Scientist: Before we go through the candidates, here are the two chains, each numbered from its own first residue.
Target, a bacterial DUF2277 domain-containing protein: MCRSIKTLRGQEPPASDEEIRAAALQFVRKVSGYRAPAKRNEAAFQAAVEEIAASSRRLLASLVTR
Starting binder, a minibinder of 89 residues: SNPYELYLNMFRSAKGKERAARFVLDIFVDDGEDDVRAMVESGDKEGARELLKDVEEMLEAMEEMGFEDEEARNKLKEMREELKKLINQ

Predicted starting complex, target first:
């Protein structure tokens, strides 16, 4: 994980869709090494971003915050 | 759409949500600074032209939304100047 991925847990109000999607996009860019995917890879790239965002959203929703 | 267009869309979608807009803007700037550095090192003028457009659009979006962040604005302006220099070499 790169140091620029920011923590979204414990936020009030809870992390927004924009925050989650932006973090997911940044993660996929850094992990894949693709700063911008070629057109033939755009669908796979976008699908990965959505999967990471959805997984992160479920995690954040399941965590207990005080 | 390229990643910066996606960040721009997220930023605009966060209108009225200062924390979210700032979070997205910070990511745009962080990624952008890394990309400018890489483009300067490799001499990537074509990439620089694309990123310059997105940087200018982010500055415009900040103005349109009345979003105040002097540090981010200054960093975007610095990126803009570095990209212009690279393009004109």
């Amino acid at each position: 994980m790169c140091r620029s991925i920011k923590t979204l847990r414990g936020q009030e109000p809870p992390a927004s869709d924009e925050e989650i999607r932006a973090a997911a996009l940044q993660f996929v860019r850094k992990v894949s090494g693709y700063r911008a995917p070629a057109k033939r890879n755009e669908a796979a790239f976008q699908a990965a971003v959505e999967e990471i965002a959805a997984s992160s959203r479920r995690l954040l929703a399941s965590l207990v915050t005080r | 759409s390229n990643p910066y267009e996606l960040y721009l869309n997220m930023f605009r979608s966060a209108k009225g949500k200062e924390r979210a807009a700032r979070f997205v803007l910070d990511i745009f700037v962080d990624d952008g600074e890394d990309d400018v550095r890489a483009m300067v090192e490799s001499g990537d003028k074509e990439g620089a032209r694309e990123l310059l457009k997105d940087v200018e659009e982010m500055l415009e979006a900040m103005e349109e939304m009345g979003f105040e962040d002097e540090e981010a604005r200054n960093k975007l302006k610095e990126m803009r100047e570095e990209l212009k220099k690279l393009i004109n070499q």
Which part of the target does the binder cover?

Colleague: A surface made of helices and loops. The target's helices supply residues such as Glu18, Glu19, Ala22, Leu25, Gln26 and Arg29, and its loops add Arg3, Lys6, Gln11, Pro13, Pro14 and Arg35, among others. The binder meets this surface mainly with its first two helices. Pro3, Leu6, Tyr7 and Met10 on helix 1 make largely nonpolar contacts. On helix 2, Phe23 sits among the target's Lys6, Leu8, Glu19 and Ala23, while Arg19 pairs with Glu19 and Asp35 with Arg29 and Arg35.

Scientist: How firm is any of this?

Colleague: No measured affinity stands behind it. The structures and the rankings alike are computed, so "ahead" and "behind" describe predictions only. The template is the best design so far, and each candidate is compared with it.

Scientist: The first candidate carries two replacements on helix 1, Pro3Asp and Ser13Lys. How does it do?

Colleague: It comes out behind in the prediction, so the template stays as it is. In the template, Pro3 touches the target's Arg29 and Ala36, and Ser13 hydrogen-bonds to Glu18. The candidate has no dependable predicted placement on the target, so its new contacts can't be read. Nor can the result be assigned to either replacement alone.

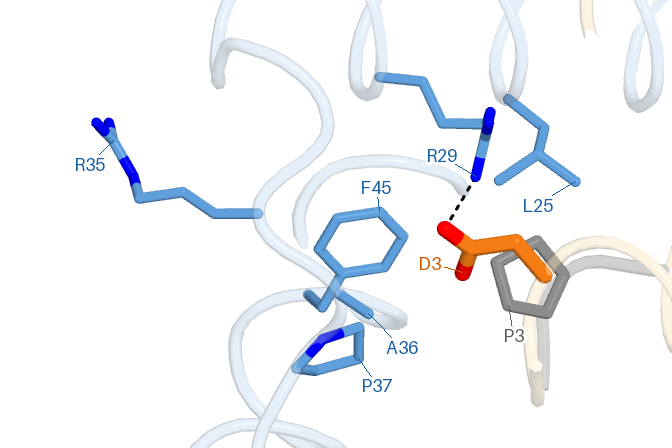
Close-up of Pro3Asp, with the old side chain in gray, the new one in orange and target residues, including Arg29, Ala36 and Phe45, in blue. Throughout, dashed lines are the polar contacts of just the one model drawn; the text goes by what most predictions agree on, which may be fewer bonds.

Scientist: Next is Ile27Ala, which shortens a side chain in the middle of helix 2.

Colleague: This one comes out ahead in the prediction and becomes the template. Ile27 touches the target's Ala22 and Gln26; Ala27 keeps only Gln26. Elsewhere, Pro3 gains Arg35, Tyr7 gains Ala22 and Met10 gains Leu25, while Asp31 loses a hydrogen bond to Gln26. Perhaps the smaller side chain lets its neighbours sit closer to the target.

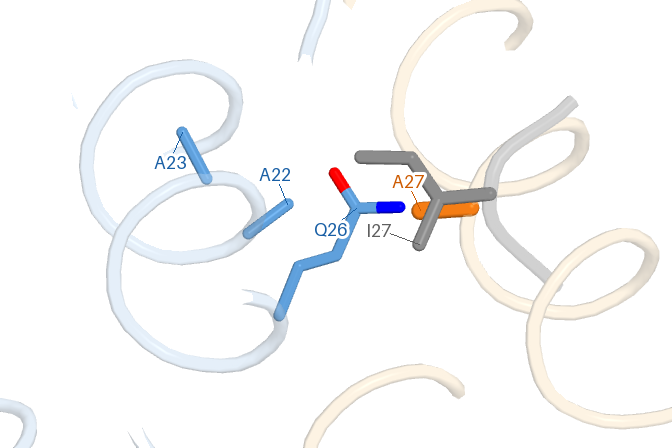
Close-up of Ile27Ala, with the target's Ala22, Ala23 and Gln26.

Scientist: What about Asp30Ser, also on helix 2, which trades an acid for a small neutral side chain?

Colleague: It comes out level with the template in the prediction, and isn't carried forward. Asp30 forms a salt bridge with the target's Arg3, whereas Ser30 has only marginal contact there. The lost charge pairing would suggest a cost, but none shows, so this salt bridge may contribute little to the predicted binding.

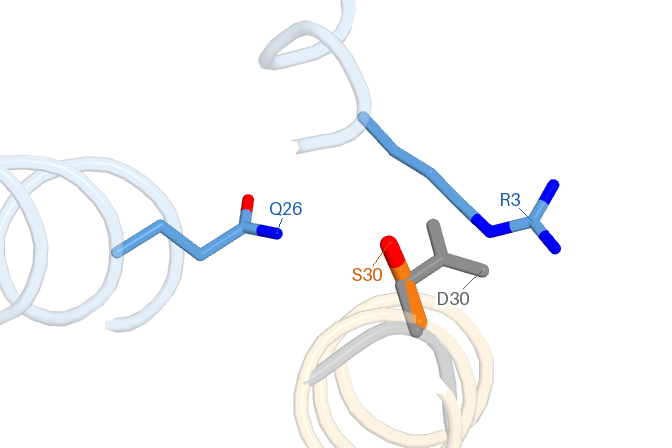
Close-up of Asp30Ser, with the target's Arg3 and Gln26.

Scientist: Phe23Trp puts a larger aromatic at position 23 of helix 2. Where does that land?

Colleague: Behind, in the prediction, so Phe23 stays. Phe23 lies against the target's Lys6, Leu8, Glu19, Ala22 and Ala23. Trp23 keeps the first three and adds a hydrogen bond to the backbone of Glu19, but loses both alanines. Pro3 also loses Arg35. The likely problem is size: the bulkier ring seems to suit the surface around those small alanines less well.

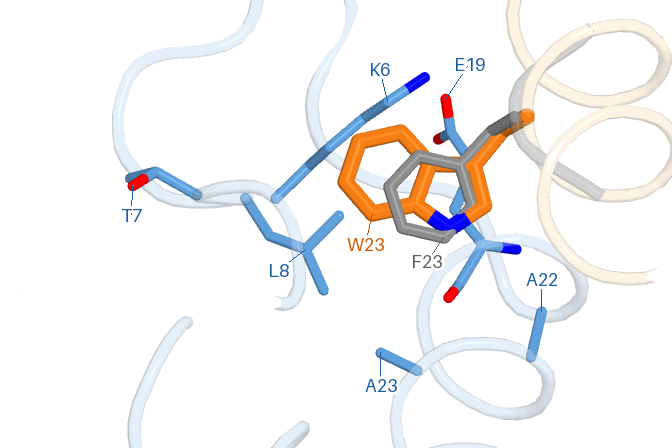
Close-up of Phe23Trp, with the target's Lys6, Leu8, Glu19, Ala22 and Ala23.

Scientist: Then Arg37Asn, towards the end of helix 2, which removes a positive charge.

Colleague: No real difference in the prediction; the template is unchanged. Arg37 lies near the target's Arg3, a like charge, and Asn37 makes no lasting contact with the target. Relief from repulsion might have been expected to help, but any such effect is too small to show.

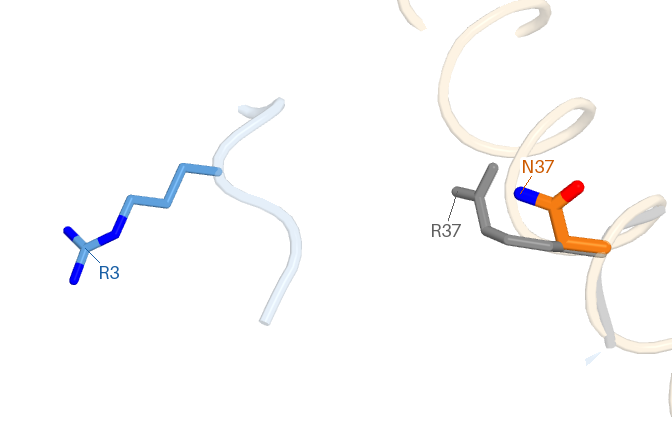
Close-up of Arg37Asn, with the target's Arg3.

Scientist: And Asp34Glu, which keeps the charge on helix 2 and lengthens the side chain?

Colleague: Again it comes out about even in the prediction, and Asp34 remains. Asp34 only grazes the target's Arg3. Glu34 reaches Cys2 and Lys30 as well, but all three contacts are marginal, and Pro3 loses Arg35. Extra reach without a firm partner probably counts for little.

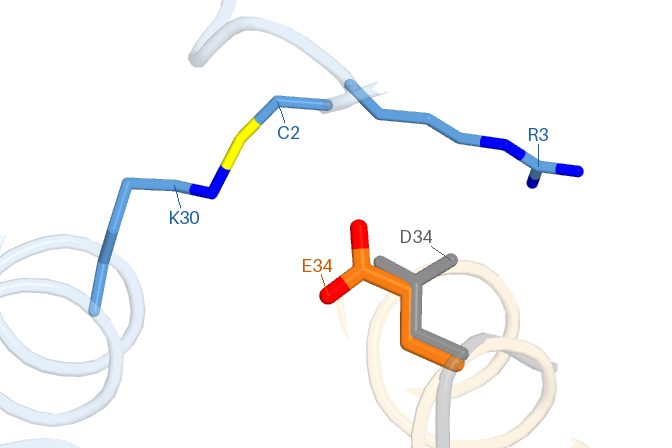
Close-up of Asp34Glu, with the target's Cys2, Arg3 and Lys30.

Scientist: The next candidate returns to position 27, with Ala27Asp.

Colleague: That comes out behind in the prediction, so Ala27 stays. Both side chains touch the target's Gln26. With Asp27, Met10 gains Glu18 and Asp31 gains a hydrogen bond to Gln26, but Pro3 and Met39 each lose Arg35, and Phe23 loses Ala23. Asp27 finds no oppositely charged partner, which may make it a poor exchange for a small nonpolar side chain.

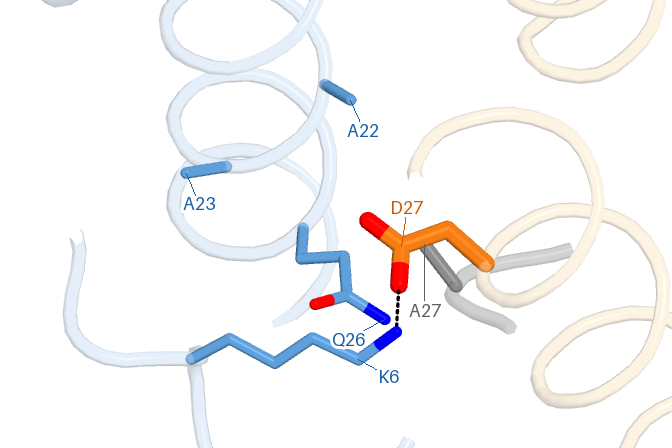
Close-up of Ala27Asp, with the target's Lys6, Ala22, Ala23 and Gln26.

Scientist: Ser42Glu adds an acid near the far end of helix 2. What happens?

Colleague: It comes out ahead in the prediction, and Glu42 joins Ala27 in the template. Ser42 has no lasting contact with the target, while Glu42 forms a salt bridge with Arg35. Pro3 gives up its own contact with Arg35. The new pairing of opposite charges is the plausible source of the gain.

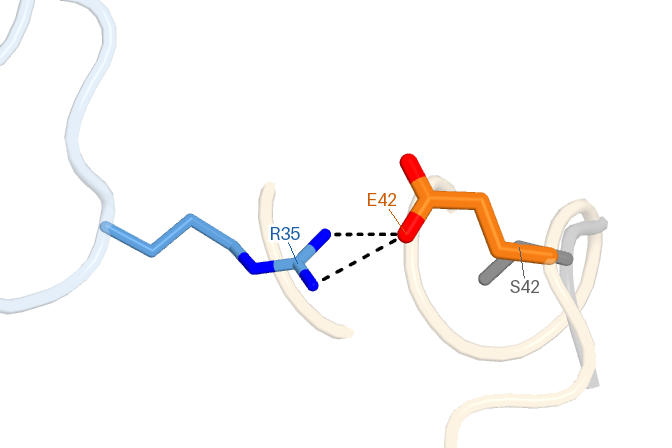
Close-up of Ser42Glu, with the target's Arg35.

Scientist: Position 27 once more, now Ala27Val, a modest increase in nonpolar bulk.

Colleague: Behind in the prediction, and Ala27 is kept. Val27 still touches the target's Gln26, and Asp31 gains a hydrogen bond to that residue. Against this, the backbone of the binder's Ser1 loses a hydrogen bond to the target's Glu42, and Pro3 loses Phe45. Like the ranking of Ile27 below Ala27, this hints that there is little room for a larger side chain here.

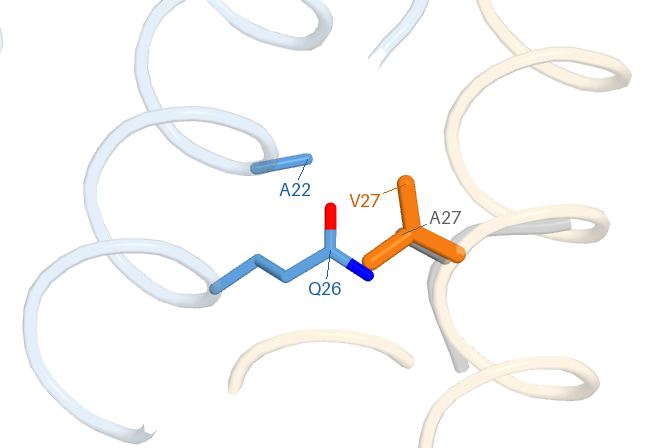
Close-up of Ala27Val, with the target's Ala22 and Gln26.

Scientist: Phe23Tyr keeps the ring at position 23 and adds a hydroxyl. How does it compare?

Colleague: It comes out ahead in the prediction, so Tyr23 enters the template. All of Phe23's contacts remain: the target's Lys6, Leu8, Glu19, Ala22 and Ala23. Tyr23 adds a hydrogen bond from its side chain to the backbone of Lys6. That single polar contact, gained without losing the nonpolar ones, is the likely reason.

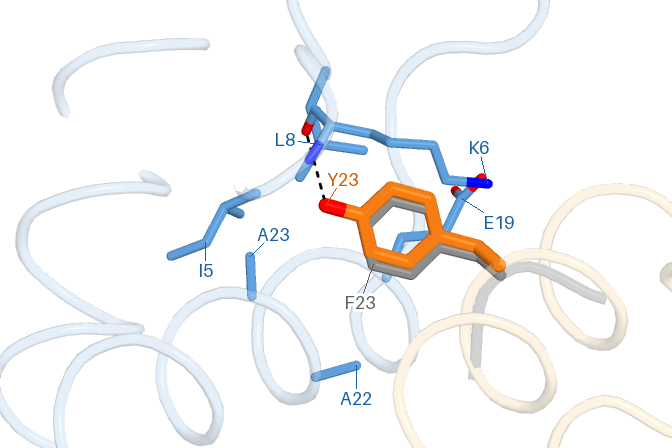
Close-up of Phe23Tyr, with the target's Lys6, Leu8, Glu19, Ala22 and Ala23.

Scientist: Now two replacements on helix 1 together, Leu6Phe and Met10Tyr, both introducing aromatics.

Colleague: The pair comes out behind in the prediction, and neither is kept. Leu6 touches the target's Leu25; Phe6 adds Phe45 and Gln46. Tyr10 keeps Met10's contacts with Glu18, Arg21, Ala22 and Leu25. Asp31 gains a hydrogen bond to Gln26, and Pro3 loses Leu25. On balance these contacts don't explain the drop, and the two replacements can't be separated.

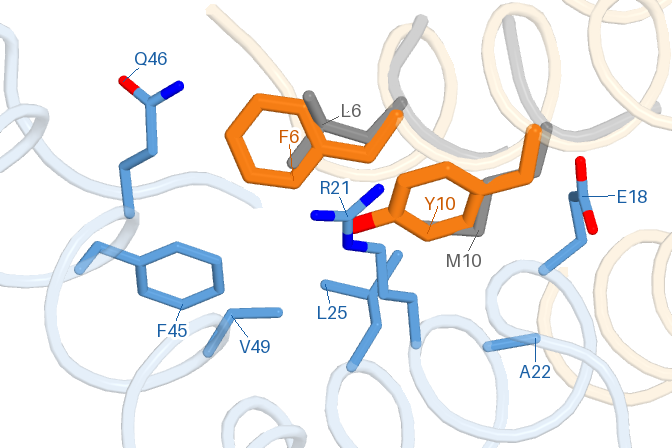
Close-up of Leu6Phe and Met10Tyr, with target residues including Glu18, Ala22, Leu25, Phe45 and Gln46.

Scientist: Glu71Lys reverses a charge on helix 4. Does it matter?

Colleague: Hardly: it comes out level in the prediction, and the template keeps Glu71. Neither side chain has a lasting contact with the target. The one listed change is that the binder's Lys75 no longer sits near the like-charged Arg3. A position this far from the interface would be expected to have little influence.

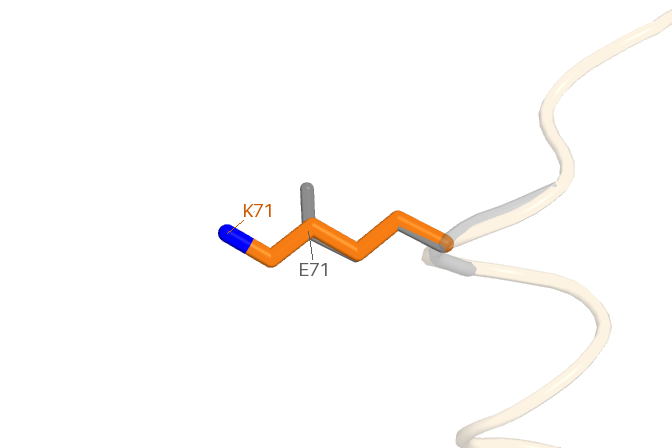
Close-up of Glu71Lys; no target residue is close enough to be drawn.

Scientist: Another pair follows: Leu6Gln on helix 1 and Asp54Tyr on helix 3.

Colleague: Together they come out ahead in the prediction, and both enter the template. Gln6 keeps Leu6's contact with the target's Leu25 and adds a hydrogen bond to Gln46. Position 54 has no lasting target contact before or after. The new hydrogen bond is a plausible contributor, but neither replacement is tested alone, so the credit remains open.

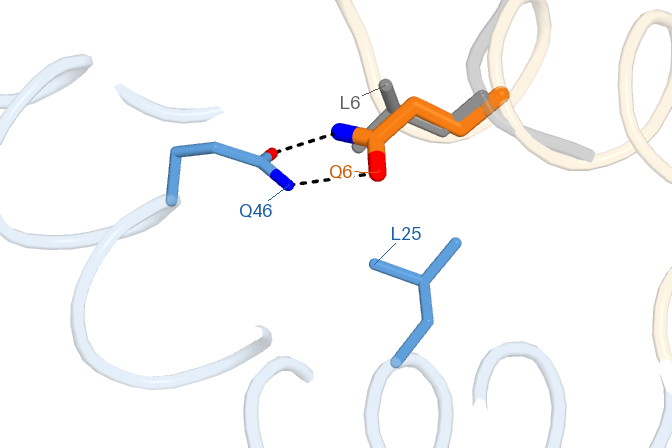
Close-up of Leu6Gln, with the target's Leu25 and Gln46.

Scientist: Tyr23Phe takes the hydroxyl off position 23 again, now in the updated template.

Colleague: It comes out behind in the prediction, so Tyr23 stays. Phe23 retains every nonpolar contact and loses only the hydrogen bond to the backbone of the target's Lys6. This mirrors the earlier comparison, and strengthens the inference that the hydroxyl is useful here.

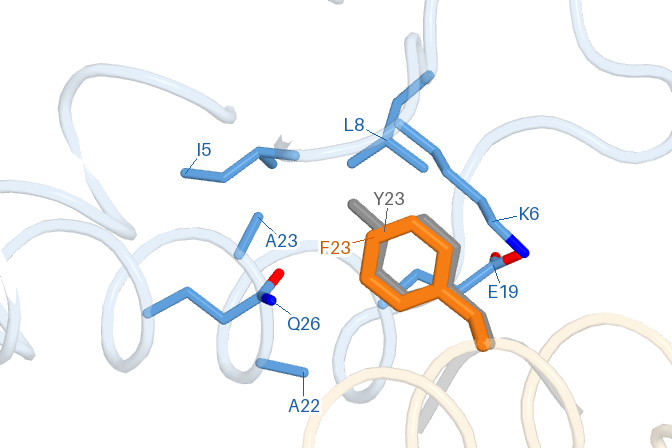
Close-up of Tyr23Phe, with target residues including Lys6, Leu8, Glu19, Ala22 and Ala23.

Scientist: Pro3Glu puts an acid near the start of helix 1. What does the prediction say?

Colleague: Behind, so Pro3 remains. In the current template, Pro3 touches the target's Leu25, Arg29, Ala36, Pro37 and Phe45. Glu3 keeps Leu25, Arg29 and Phe45 but loses Ala36 and Pro37. A charged side chain is probably less at home in this largely nonpolar patch, even with Arg29 nearby.

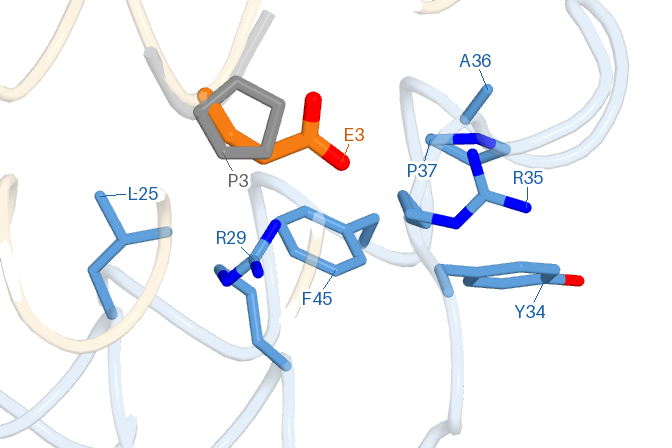
Close-up of Pro3Glu, with target residues including Leu25, Arg29, Ala36, Pro37 and Phe45.

Scientist: Ala20Ser is a small change at the start of helix 2, adding a hydroxyl.

Colleague: It comes out about equal in the prediction, and Ala20 is retained. Both residues touch the target's Glu19, and Ser20 adds a hydrogen bond to Ser16. Unlike the one from Tyr23, this extra hydrogen bond brings no visible gain, and the contacts don't say why.

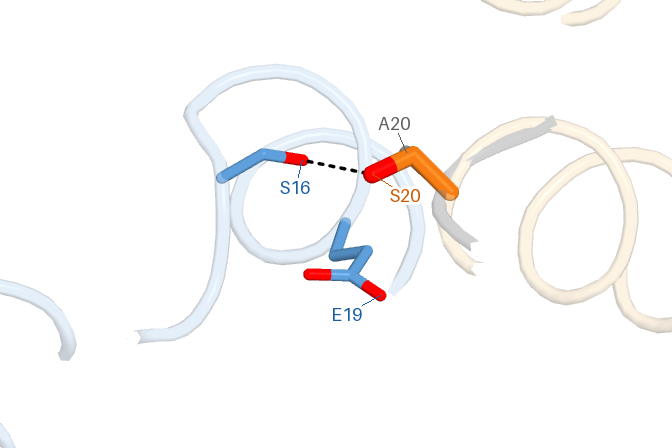
Close-up of Ala20Ser, with the target's Ser16 and Glu19.

Scientist: Next, Ala14Lys on helix 1 is combined with Arg19Gln on helix 2.

Colleague: The combination comes out behind in the prediction, and neither is adopted. Lys14 gains a salt bridge with the target's Glu18, but Ser13 and Lys17 lose their contacts with that same residue. Gln19 gives up Arg19's salt bridge with Glu19 and its hydrogen bond to the backbone of Pro14, keeping the one to Pro13. The lost charge pairing at Glu19 may matter, though the pair can't be untangled.

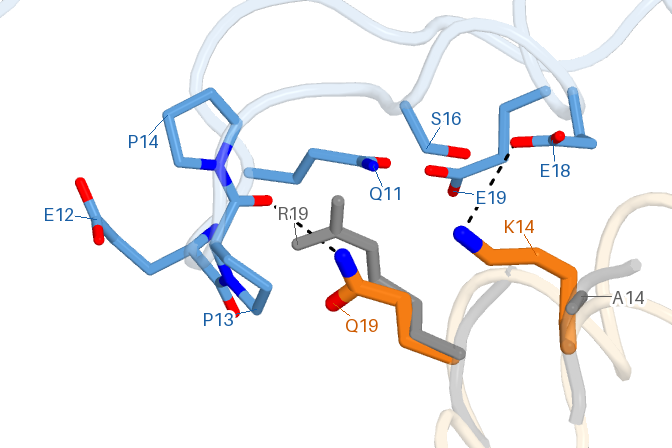
Close-up of Ala14Lys and Arg19Gln, with target residues including Gln11, Pro13, Pro14, Glu18 and Glu19.

Scientist: And Asp35Gln, on helix 2, which swaps an acid for a neutral polar side chain?

Colleague: It comes out far behind in the prediction, so Asp35 stays. Asp35 forms a salt bridge with the target's Arg29 and lies against Arg35. Gln35 keeps Arg35, with a hydrogen bond, but loses the salt bridge. Asp30 picks up Gln26 and Lys30, and Met10 picks up Leu25, yet these gains don't compensate. Losing the negative charge beside two arginines is the likeliest cause.

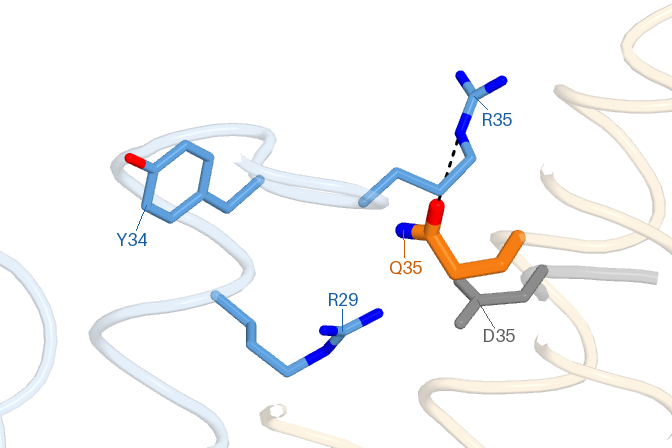
Close-up of Asp35Gln, with the target's Arg29, Tyr34 and Arg35.

Scientist: So which design stands as the overall best?

Colleague: The template with Leu6Gln, Phe23Tyr, Ile27Ala, Ser42Glu and Asp54Tyr. It comes out far ahead of the starting binder in the prediction, with a confident modelled interface.
Final binder: SNPYEQYLNMFRSAKGKERAARYVLDAFVDDGEDDVRAMVEEGDKEGARELLKYVEEMLEAMEEMGFEDEEARNKLKEMREELKKLINQ

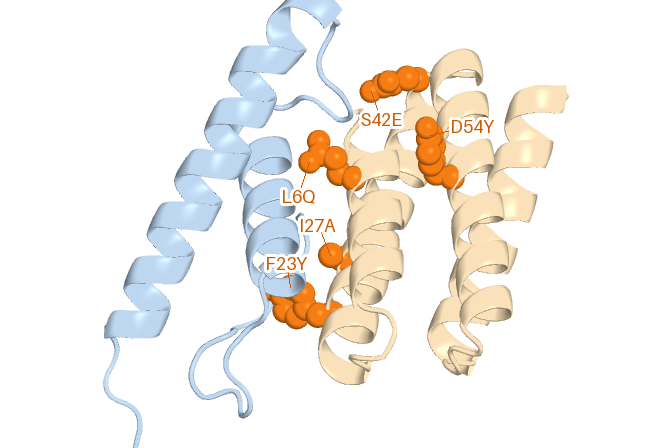
The whole final complex, with the target in pale blue, the binder in pale orange and the side chains that differ from the start as orange spheres.

Scientist: What does this target want from a binder, then?

Colleague: The predictions favor nonpolar contact combined with well-placed polar groups. Position 23 needs an aromatic ring with a hydroxyl: Tyr ranks above Phe in both comparisons, and Trp falls below Phe. Position 27 favors a small, nonpolar side chain, since Ala ranks above Ile, Val and Asp. At position 3, Pro suits the patch around the target's Leu25, Ala36, Pro37 and Phe45. Glu does worse there, and so does Asp, though only in combination with Ser13Lys.

Scientist: And the charges?

Colleague: Acids at positions 35 and 42 suit the target's Arg29 and Arg35, and Asp35 looks the most costly to neutralize. An acid isn't equally valuable everywhere, though: Asp30Ser makes no clear difference despite losing a salt bridge with Arg3. Arg19 is sensibly kept opposite Glu19, with some doubt, because it is only changed alongside Ala14.

Scientist: Position 6?

Colleague: Gln looks promising there, but it arrives with Tyr54, so its own share is unknown. Phe6 is tried only with Tyr10, and that pair falls behind.

Scientist: What is best avoided?

Colleague: Extra bulk or charge at position 27, an oversized ring at 23, an acid at 3, and loss of the negative charge at 35. Counting contacts is also a poor guide: Ser20 gains a hydrogen bond without moving ahead, while Ala27 gives up a contact of its own and still does better. Positions 20, 30, 34, 37 and 71 tolerate the single replacements tried, so they offer some freedom, as far as predictions can show.